Biochemist: Which surface of the target does this nanobody cover?

The target is the FeS assembly protein IscX: MSLKWVDVQEIAIQLAESHPEVNPLTVSFPKLRGLVMALPEFDDDPARSGEKVLEAIQTLWIEELD

The starting nanobody is: QVQLQESGGGLVQAGGSLRLSCAASGQTSSIRSMGWFRQAPGKEREFVALIRFSDDRPYYADSVQGRFTISRDNAETTVYLQMNSLKPEDTAVYYCAALARPVSNPSNAELYWGQGTQVTVSS

A model of the two together, with the target as the first chain:
């Protein structure tokens, strides 16, 4: 199944698994967009990565921290 | 649907303190965490603090760690941000955010925003 920008919970889980060295408390939105678009299952229009979806992904990624 | 209303912003001198409040209404039982972001003029909105409702675990941006404390009132779905030792760099519009897990799609989430409250720290 492909990931779309709206799949914010699954995206956050995959970012936490694949990028344990990246600090989501401080990640920039340009870097966050690049990390999401590089996920192997990600397949969505880059232009659909609005501020609201990136904020949701970041917040969910923060929740994954130990 | 969740609605958020911030309060407590204002003008304060450097070294001072402010306490922000955010009251949630609507489908508040779906909220799994709440927190704060801020945006200074000409800058991106940035994370400040988050409290996870399942265990009340707080998270803080490095720039505010040790100076800000997030807490909540379990009975009223209200979160607070106690801001101490304020610096001019803390000047921004502070936005309350709520992350909700819809019952119909609990494997996903939705982030809701307040309208913001201005915090201005003068030197």
């Amino acid at each position: 199944m492909s990931l779309k920008w709206v799949d914010v919970q699954e995206i956050a889980i995959q970012l936490a698994e694949s990028h344990p060295e990246v600090n989501p408390l401080t990640v920039s939105f340009p870097k966050l967009r690049g990390l999401v678009m590089a996920l192997p299952e990600f397949d969505d229009d880059p232009a659909r990565s609005g501020e609201k979806v990136l904020e949701a992904i970041q917040t969910l990624w923060i929740e994954e921290l130990d | 649907q969740v609605q958020l209303q911030e309060s407590g912003g204002g003008l304060v001198q450097a070294g001072g303190s402010l306490r922000l409040s955010c009251a949630a209404s609507g489908q508040t039982s779906s909220i799994r965490s709440m927190g704060w972001f801020r945006q200074a003029p000409g800058k991106e909105r940035e994370f400040v603090a988050l409290i996870r409702f399942s265990d009340d675990r707080p998270y803080y941006a490095d720039s505010v760690q040790g100076r800000f404390t997030i807490s909540r009132d379990n009975a009223e779905t209200t979160v607070y941000l106690q801001m101490n030792s304020l610096k001019p760099e803390d000047t921004a519009v502070y936005y309350c955010a709520a992350l909700a897990r819809p019952v119909s799609n609990p494997s996903n989430a939705e982030l809701y925003w307040g309208q913001g409250t201005q915090v201005t720290v003068s030197s």

Structural biologist: Mainly a helix running from the target's E55 to E64, where glutamates flank A56, T59, L60 and I62. The patch extends to the tail residues L65 and D66, to L25 in a loop, and to V6 through Q9. Numbering is sequential along each chain, with no antibody scheme. Every structure and outcome here is a computed prediction, with no binding measurement behind it. Each mutant is compared with the working design, the best so far, which is initially the starting nanobody.

Biochemist: What happens with S33N and L99F?

Structural biologist: The mutant ranks far lower and has no reliable pose. The binder's S33, in CDR1, hydrogen-bonds to the target's E63, while L99, in CDR3, rests against the target's T59, L60 and E63. Both replacements are larger and may crowd the helix.

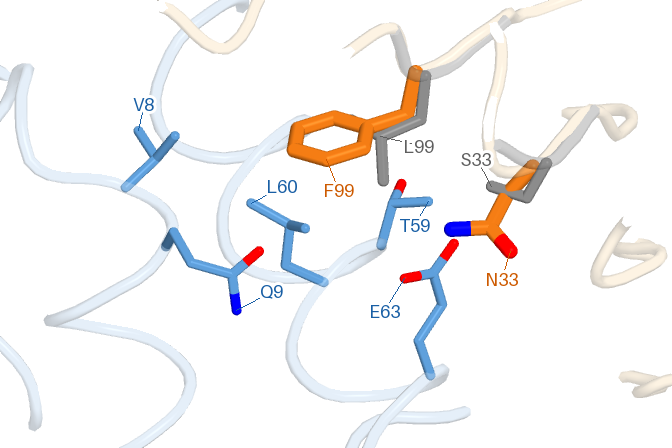
L99F and S33N on the earlier pose near the target's T59, L60 and E63, with old side chains gray, new ones orange and target residues blue. In every panel, a dashed line is a polar contact in that particular model; the description keeps to bonds found in a majority of the models.

Biochemist: And R32L with P102L?

Structural biologist: It is a much poorer predicted binder, with no dependable placement. The binder's R32, in CDR1, forms a salt bridge with the target's E63 and a hydrogen bond to Q9, and leucine can do neither. P102, in CDR3, has no lasting contact but may shape its loop.

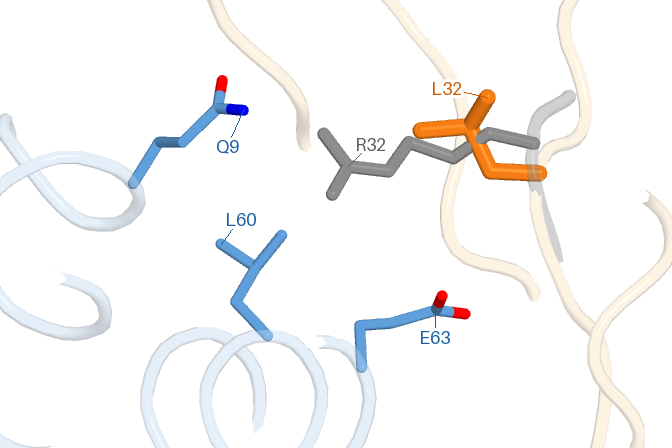
R32L near the target's Q9, L60 and E63.

Biochemist: How about S33P, S107T and L111G?

Structural biologist: These rank far lower, and the pose becomes uncertain. Proline lacks the hydroxyl that S33 offers the target's E63, and glycine removes the CDR3 side chain covering the target's E55 and A56. The binder's S107, also in CDR3, only grazes the target's Q9.

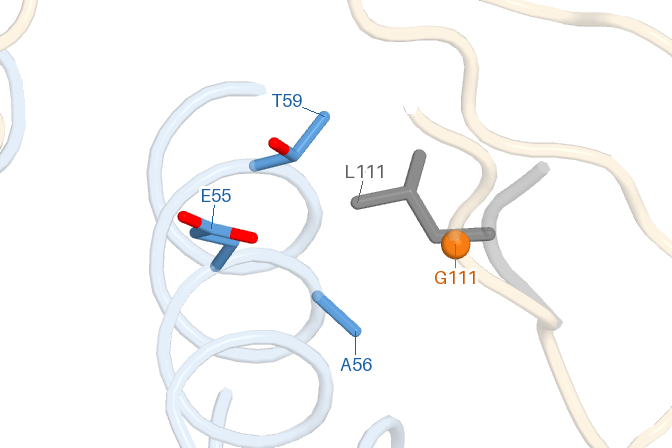
L111G beside the target's E55, A56 and T59.

Biochemist: Suppose S33N comes with L99W?

Structural biologist: Again the mutant ranks far lower, without a credible pose. Tryptophan may be too bulky where leucine meets the target's T59 and L60. However, both aromatic swaps come with S33N, which could be the problem itself.

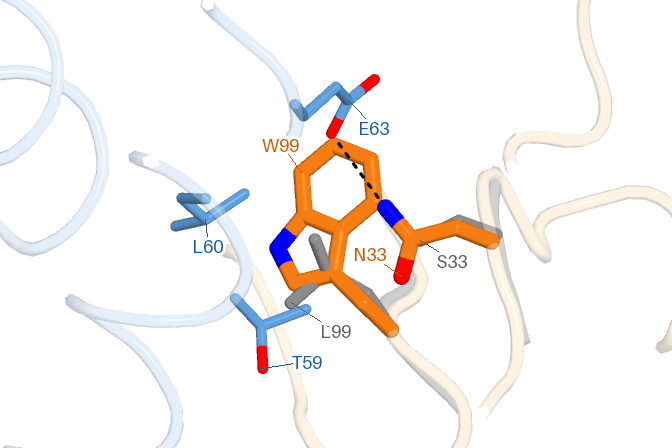
L99W and S33N near the target's T59, L60 and E63.

Biochemist: What about R32L, P58T and S107G?

Structural biologist: That is a far poorer predicted binder, and its position is unresolved. The binder's P58, in CDR2, has no steady contact and S107 hardly any. Suspicion falls on putting a nonpolar leucine beside the target's charged E63, though R32L never appears alone.

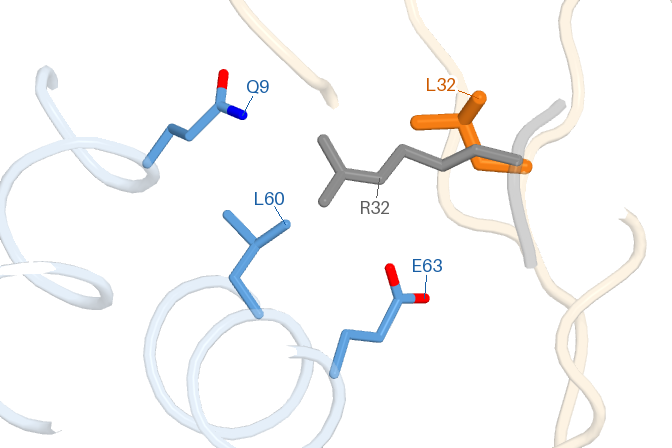
R32L with the target's Q9, L60 and E63.

Biochemist: What do P58A and L111R do?

Structural biologist: This mutant ranks higher and becomes the working design. Where leucine covers the target's E55 and A56, arginine lies along E55 and hydrogen-bonds to the target's Q58 and T59. Its positive charge plausibly suits this acidic helix, though A58, still without steady contact, may contribute indirectly.

The pose shifts, bringing the binder's L50 and Y59 against the target's L25, and framework F47 against the target's T26. CDR1 gives up its salt bridge and hydrogen bonds to the target's E63 and Q9.

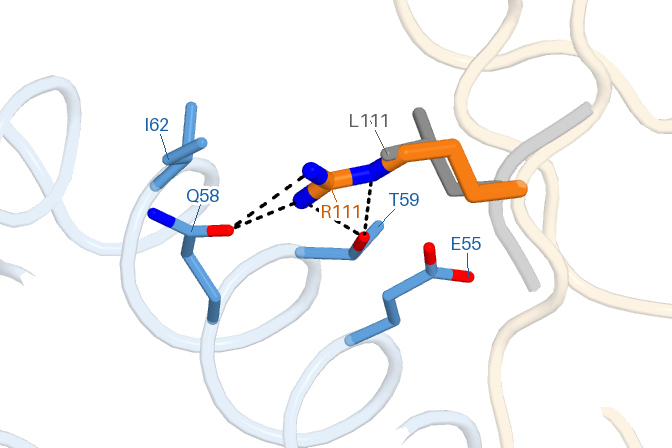
L111R near the target's E55, Q58, T59 and I62, with the old binder laid onto the new pose.

Biochemist: How do R57K and Y59I fare?

Structural biologist: They rank lower. Both sit in CDR2, where the old residues hydrogen-bond to the backbone of the target's D66. Lysine makes a salt bridge with D66 instead, and isoleucine touches the target's I62 rather than L25 and L65. The binder shifts, and S33 regains the target's E63, but the new contacts apparently don't repay those lost.

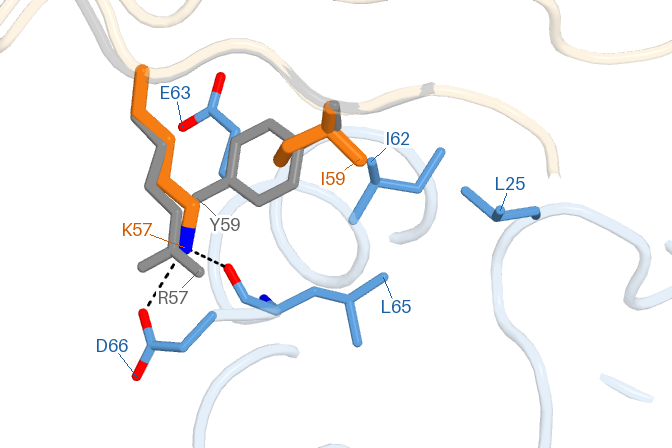
Y59I and R57K near the target's L25, I62, L65 and D66, with the old binder laid onto the new pose.

Biochemist: And R32H, Y59I and R111L?

Structural biologist: The result is a much poorer predicted binder. H32 hydrogen-bonds to the target's E63, which arginine merely touches. I59 meets the target's I62 and L65 but drops tyrosine's bond to D66, and L111 trades arginine's hydrogen bonds for contact with the target's E55, A56 and T59. The pose moves, but these reasonable contacts don't explain so large a fall.

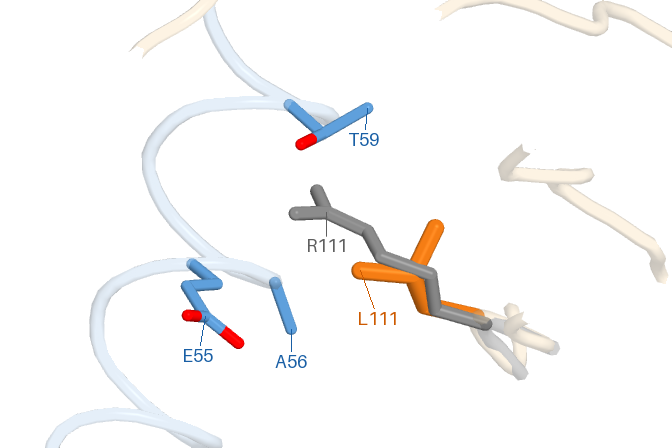
R111L beside the target's E55, A56 and T59, with the old binder laid onto the new pose.

Biochemist: What comes of R52Y, S107N and A109V?

Structural biologist: The mutant ranks lower. In CDR2, tyrosine bonds to the backbone of the target's I62, whereas arginine reaches that of L65. N107 loses the hydrogen bond that serine now makes to the target's Q9, while V109, in CDR3, keeps alanine's contacts with the target's A56, T59 and L60. The binder's D55 also ends up near the target's D66, and those like charges may repel.

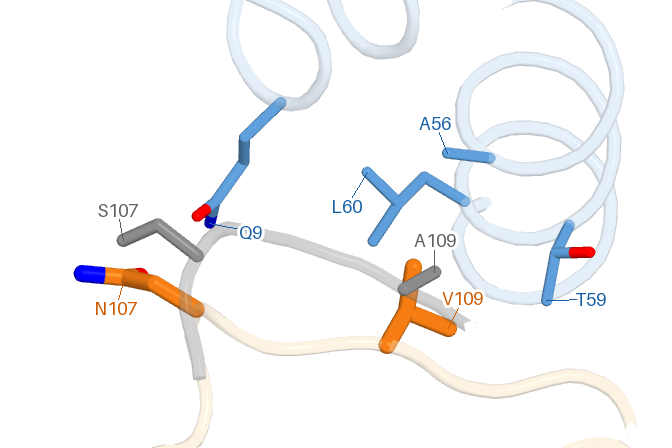
A109V and S107N near the target's Q9, A56, T59 and L60.

Biochemist: What if the swaps are L50I and Y59R?

Structural biologist: It ranks far lower, with no trustworthy pose. The binder's L50 and Y59, both in CDR2, lean on the target's L25, and Y59 also covers L65. A charged arginine probably suits those leucines badly, and isoleucine's branching could alter the fit too.

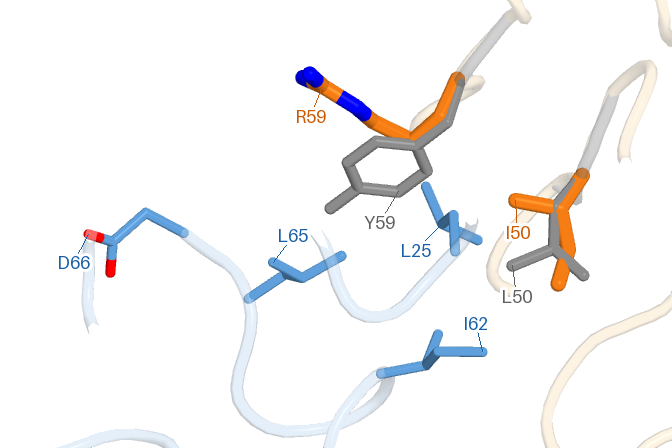
Y59R and L50I on the earlier pose near the target's L25, I62, L65 and D66.

Biochemist: How about R57H, Y59F and A100T?

Structural biologist: That gives a poorer predicted binder. Phenylalanine keeps the contacts with the target's L25 and L65, but neither it nor histidine retains the hydrogen bond to D66's backbone, which likely loosens the hold on the tail. T100, in CDR3, adds only a glancing touch on the target's T59, and framework W113 loses its bond to the target's E55.

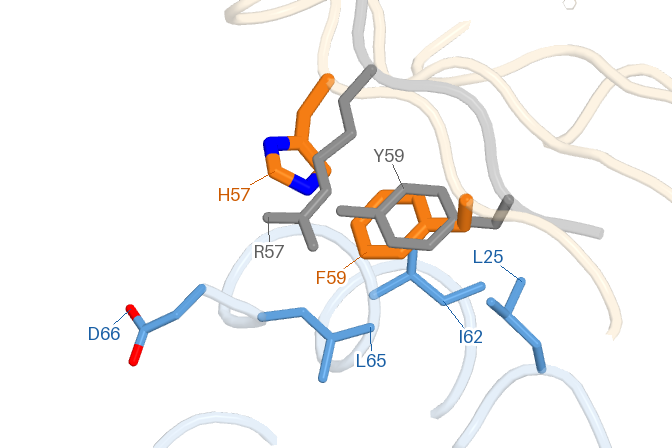
Y59F and R57H near the target's L25, I62, L65 and D66.

Biochemist: And S107N with A109E?

Structural biologist: The pair ranks much lower. The pose shifts and both positions lose steady contact, so serine's bond to the target's Q9 goes, along with alanine's fit against the target's A56, T59 and L60. Glutamate seems ill suited to a largely nonpolar spot on an acidic protein.

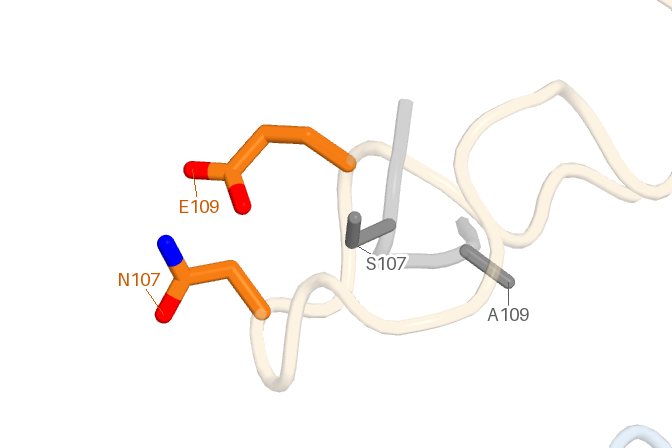
A109E and S107N, with the old binder laid onto the new pose and no target residue close enough to draw.

Biochemist: What about R57K with L99M?

Structural biologist: This is a better predicted binder, and it becomes the working design. Lysine keeps arginine's contact and backbone hydrogen bond with the target's D66, and methionine touches the target's T59 as leucine does. Flexible methionine might fit more comfortably, but the unchanged contacts don't explain the gain.

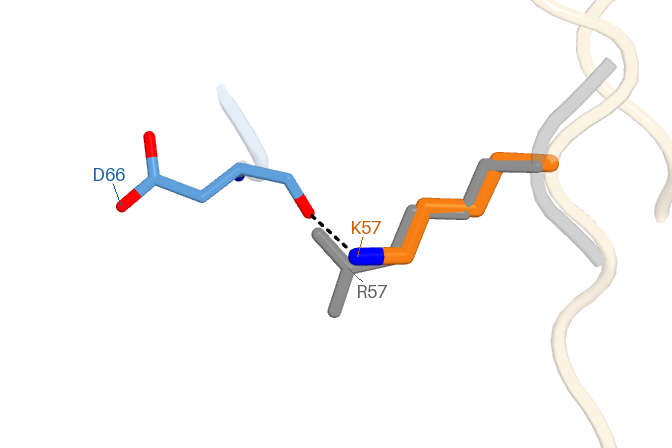
R57K beside the target's D66.

Biochemist: What happens with R52P and Y59T?

Structural biologist: They rank far lower, and no pose is convincing. Proline cannot donate arginine's hydrogen bond to the backbone of the target's L65, and may distort CDR2. Threonine is smaller and less hydrophobic than tyrosine, so it probably covers the target's L25 and L65 poorly.

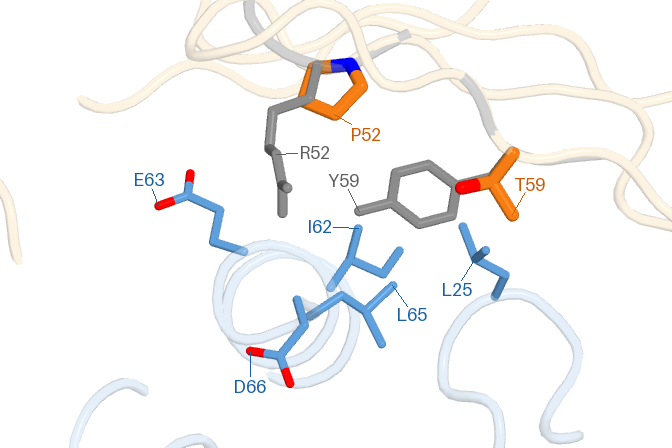
Y59T and R52P on the earlier pose near the target's L25, I62, L65 and D66.

Biochemist: And K57Y with M99Q?

Structural biologist: The mutant is a far poorer predicted binder that cannot be placed reliably. Tyrosine removes the positive charge beside the target's D66, and glutamine puts a polar amide where methionine meets the target's T59. Either could be costly.

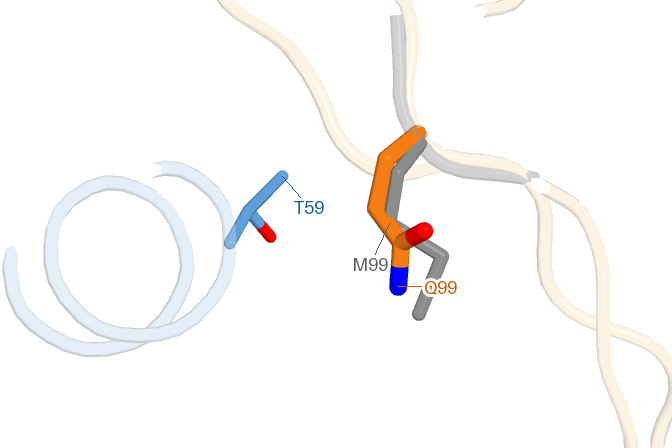
M99Q on the earlier pose beside the target's T59.

Biochemist: How do R32H, M99L and R111L fare?

Structural biologist: Together they rank far lower, leaving the pose in doubt. They remove arginines beside the target's E63 and E55, including R111's hydrogen bonds to the target's Q58 and T59, and undo the methionine. Their effects can't be separated.

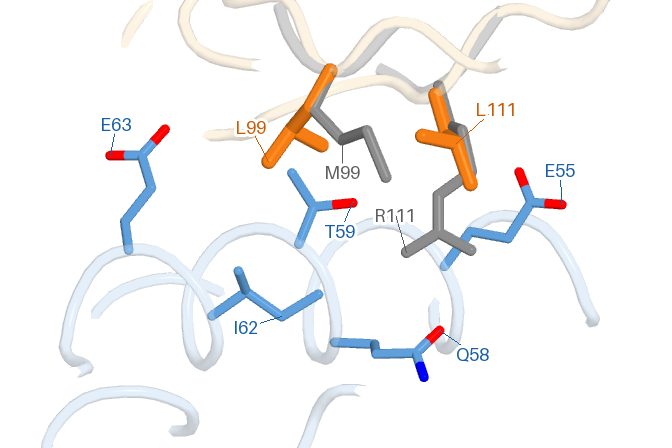
R111L and M99L on the earlier pose near the target's E55, Q58, T59 and E63.

Biochemist: What about R52S and R111F?

Structural biologist: This one ranks lower. Serine, presumably too short, loses arginine's bond to the backbone of the target's L65. Phenylalanine exchanges hydrogen bonds for contact with the target's A56, T59 and L60. The binder shifts, and framework F37 and Q39 reach the target's E55 and E51, apparently without making up the loss.

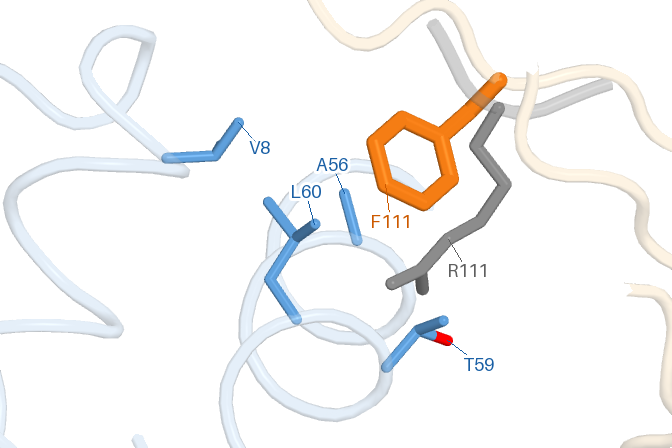
R111F near the target's V8, A56, T59 and L60, with the old binder laid onto the new pose.

Biochemist: And R32H, Y59I and R111L on the present working design?

Structural biologist: Now they give a better predicted binder, and all are carried forward. H32 gains a hydrogen bond to the target's E63, I59 leaves the target's L25 and D66 to rest on I62 and L65, and L111 gives up arginine's hydrogen bonds to cover the target's E55 and A56. As the pose shifts, the binder's S33 regains the target's E63 and framework R45 forms a salt bridge with the target's E55.

The same swaps rank far lower with R57 and L99 in the binder, so K57, M99 or both change their effect. The contacts are too similar to show why.

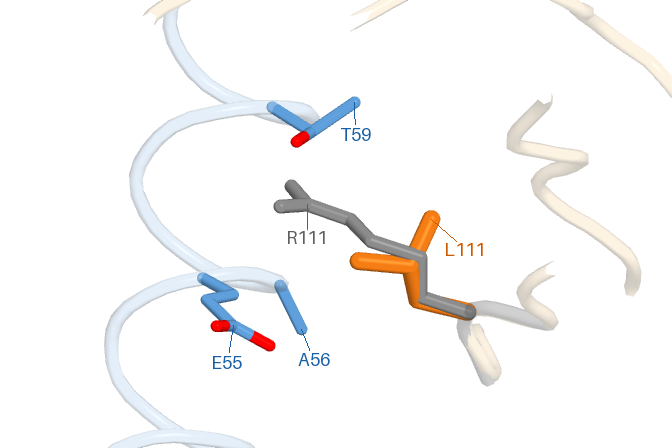
R111L against the target's E55, A56 and T59, with the old binder laid onto the new pose.

Biochemist: What do H32Y, A109N and L111Y do?

Structural biologist: The mutant ranks much lower and lacks a reliable pose. Tyrosines may be too large to reproduce histidine's bond to the target's E63 or leucine's fit on E55 and A56. Asparagine also puts a polar group against the target's L60.

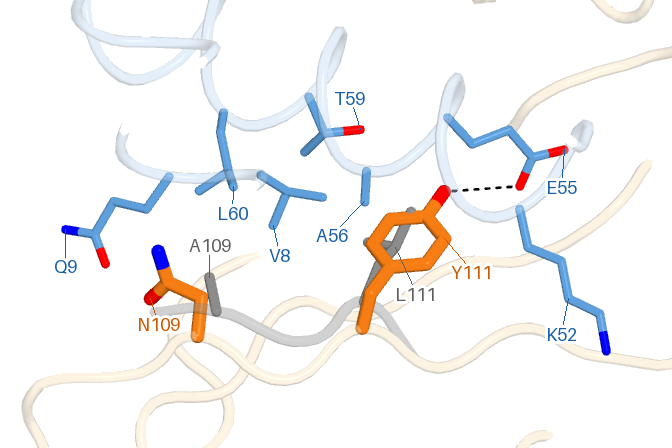
L111Y and A109N near the target's E55, A56, T59 and L60.

Biochemist: Which design is best overall?

Structural biologist: The one carrying R32H, R57K, P58A, Y59I and L99M, with leucine restored at 111. It ranks far higher than the start, and its interface is confidently predicted.

Its sequence is: QVQLQESGGGLVQAGGSLRLSCAASGQTSSIHSMGWFRQAPGKEREFVALIRFSDDKAIYADSVQGRFTISRDNAETTVYLQMNSLKPEDTAVYYCAAMARPVSNPSNAELYWGQGTQVTVSS

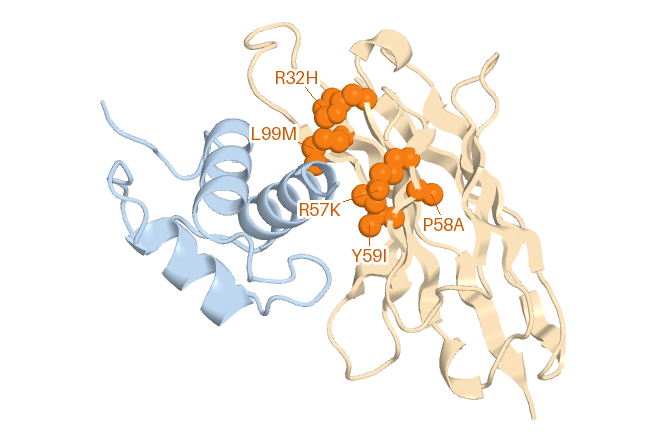
The final complex, with the target pale blue, the binder pale orange and side chains that differ from the start as orange spheres.

Biochemist: So what does this target want from a binder?

Structural biologist: The predictions favor nonpolar side chains along the helix, ringed by hydrogen-bond donors and positive charges. The binder's M99, A109 and L111 cover the target's A56, T59 and L60, while F47 and I59 meet the target's L25, I62 and L65. Around them, the binder's H32 and S33 bond to the target's E63, and R45 and W113 hold the target's E55. The binder's R52 and K57 reach the backbone toward the target's tail, and N108 that of V6, V8 and Q9.

They disfavor mutants with leucine at binder position 32, anything tried in place of S33 or R52, aromatics at 99, polar residues at 109, and arginine or threonine at 59. All of those come with other swaps, so the individual blame is inferred. Position 111 accepts arginine or leucine depending on the other residues, so the predictions favor judging combinations on the design that will carry them.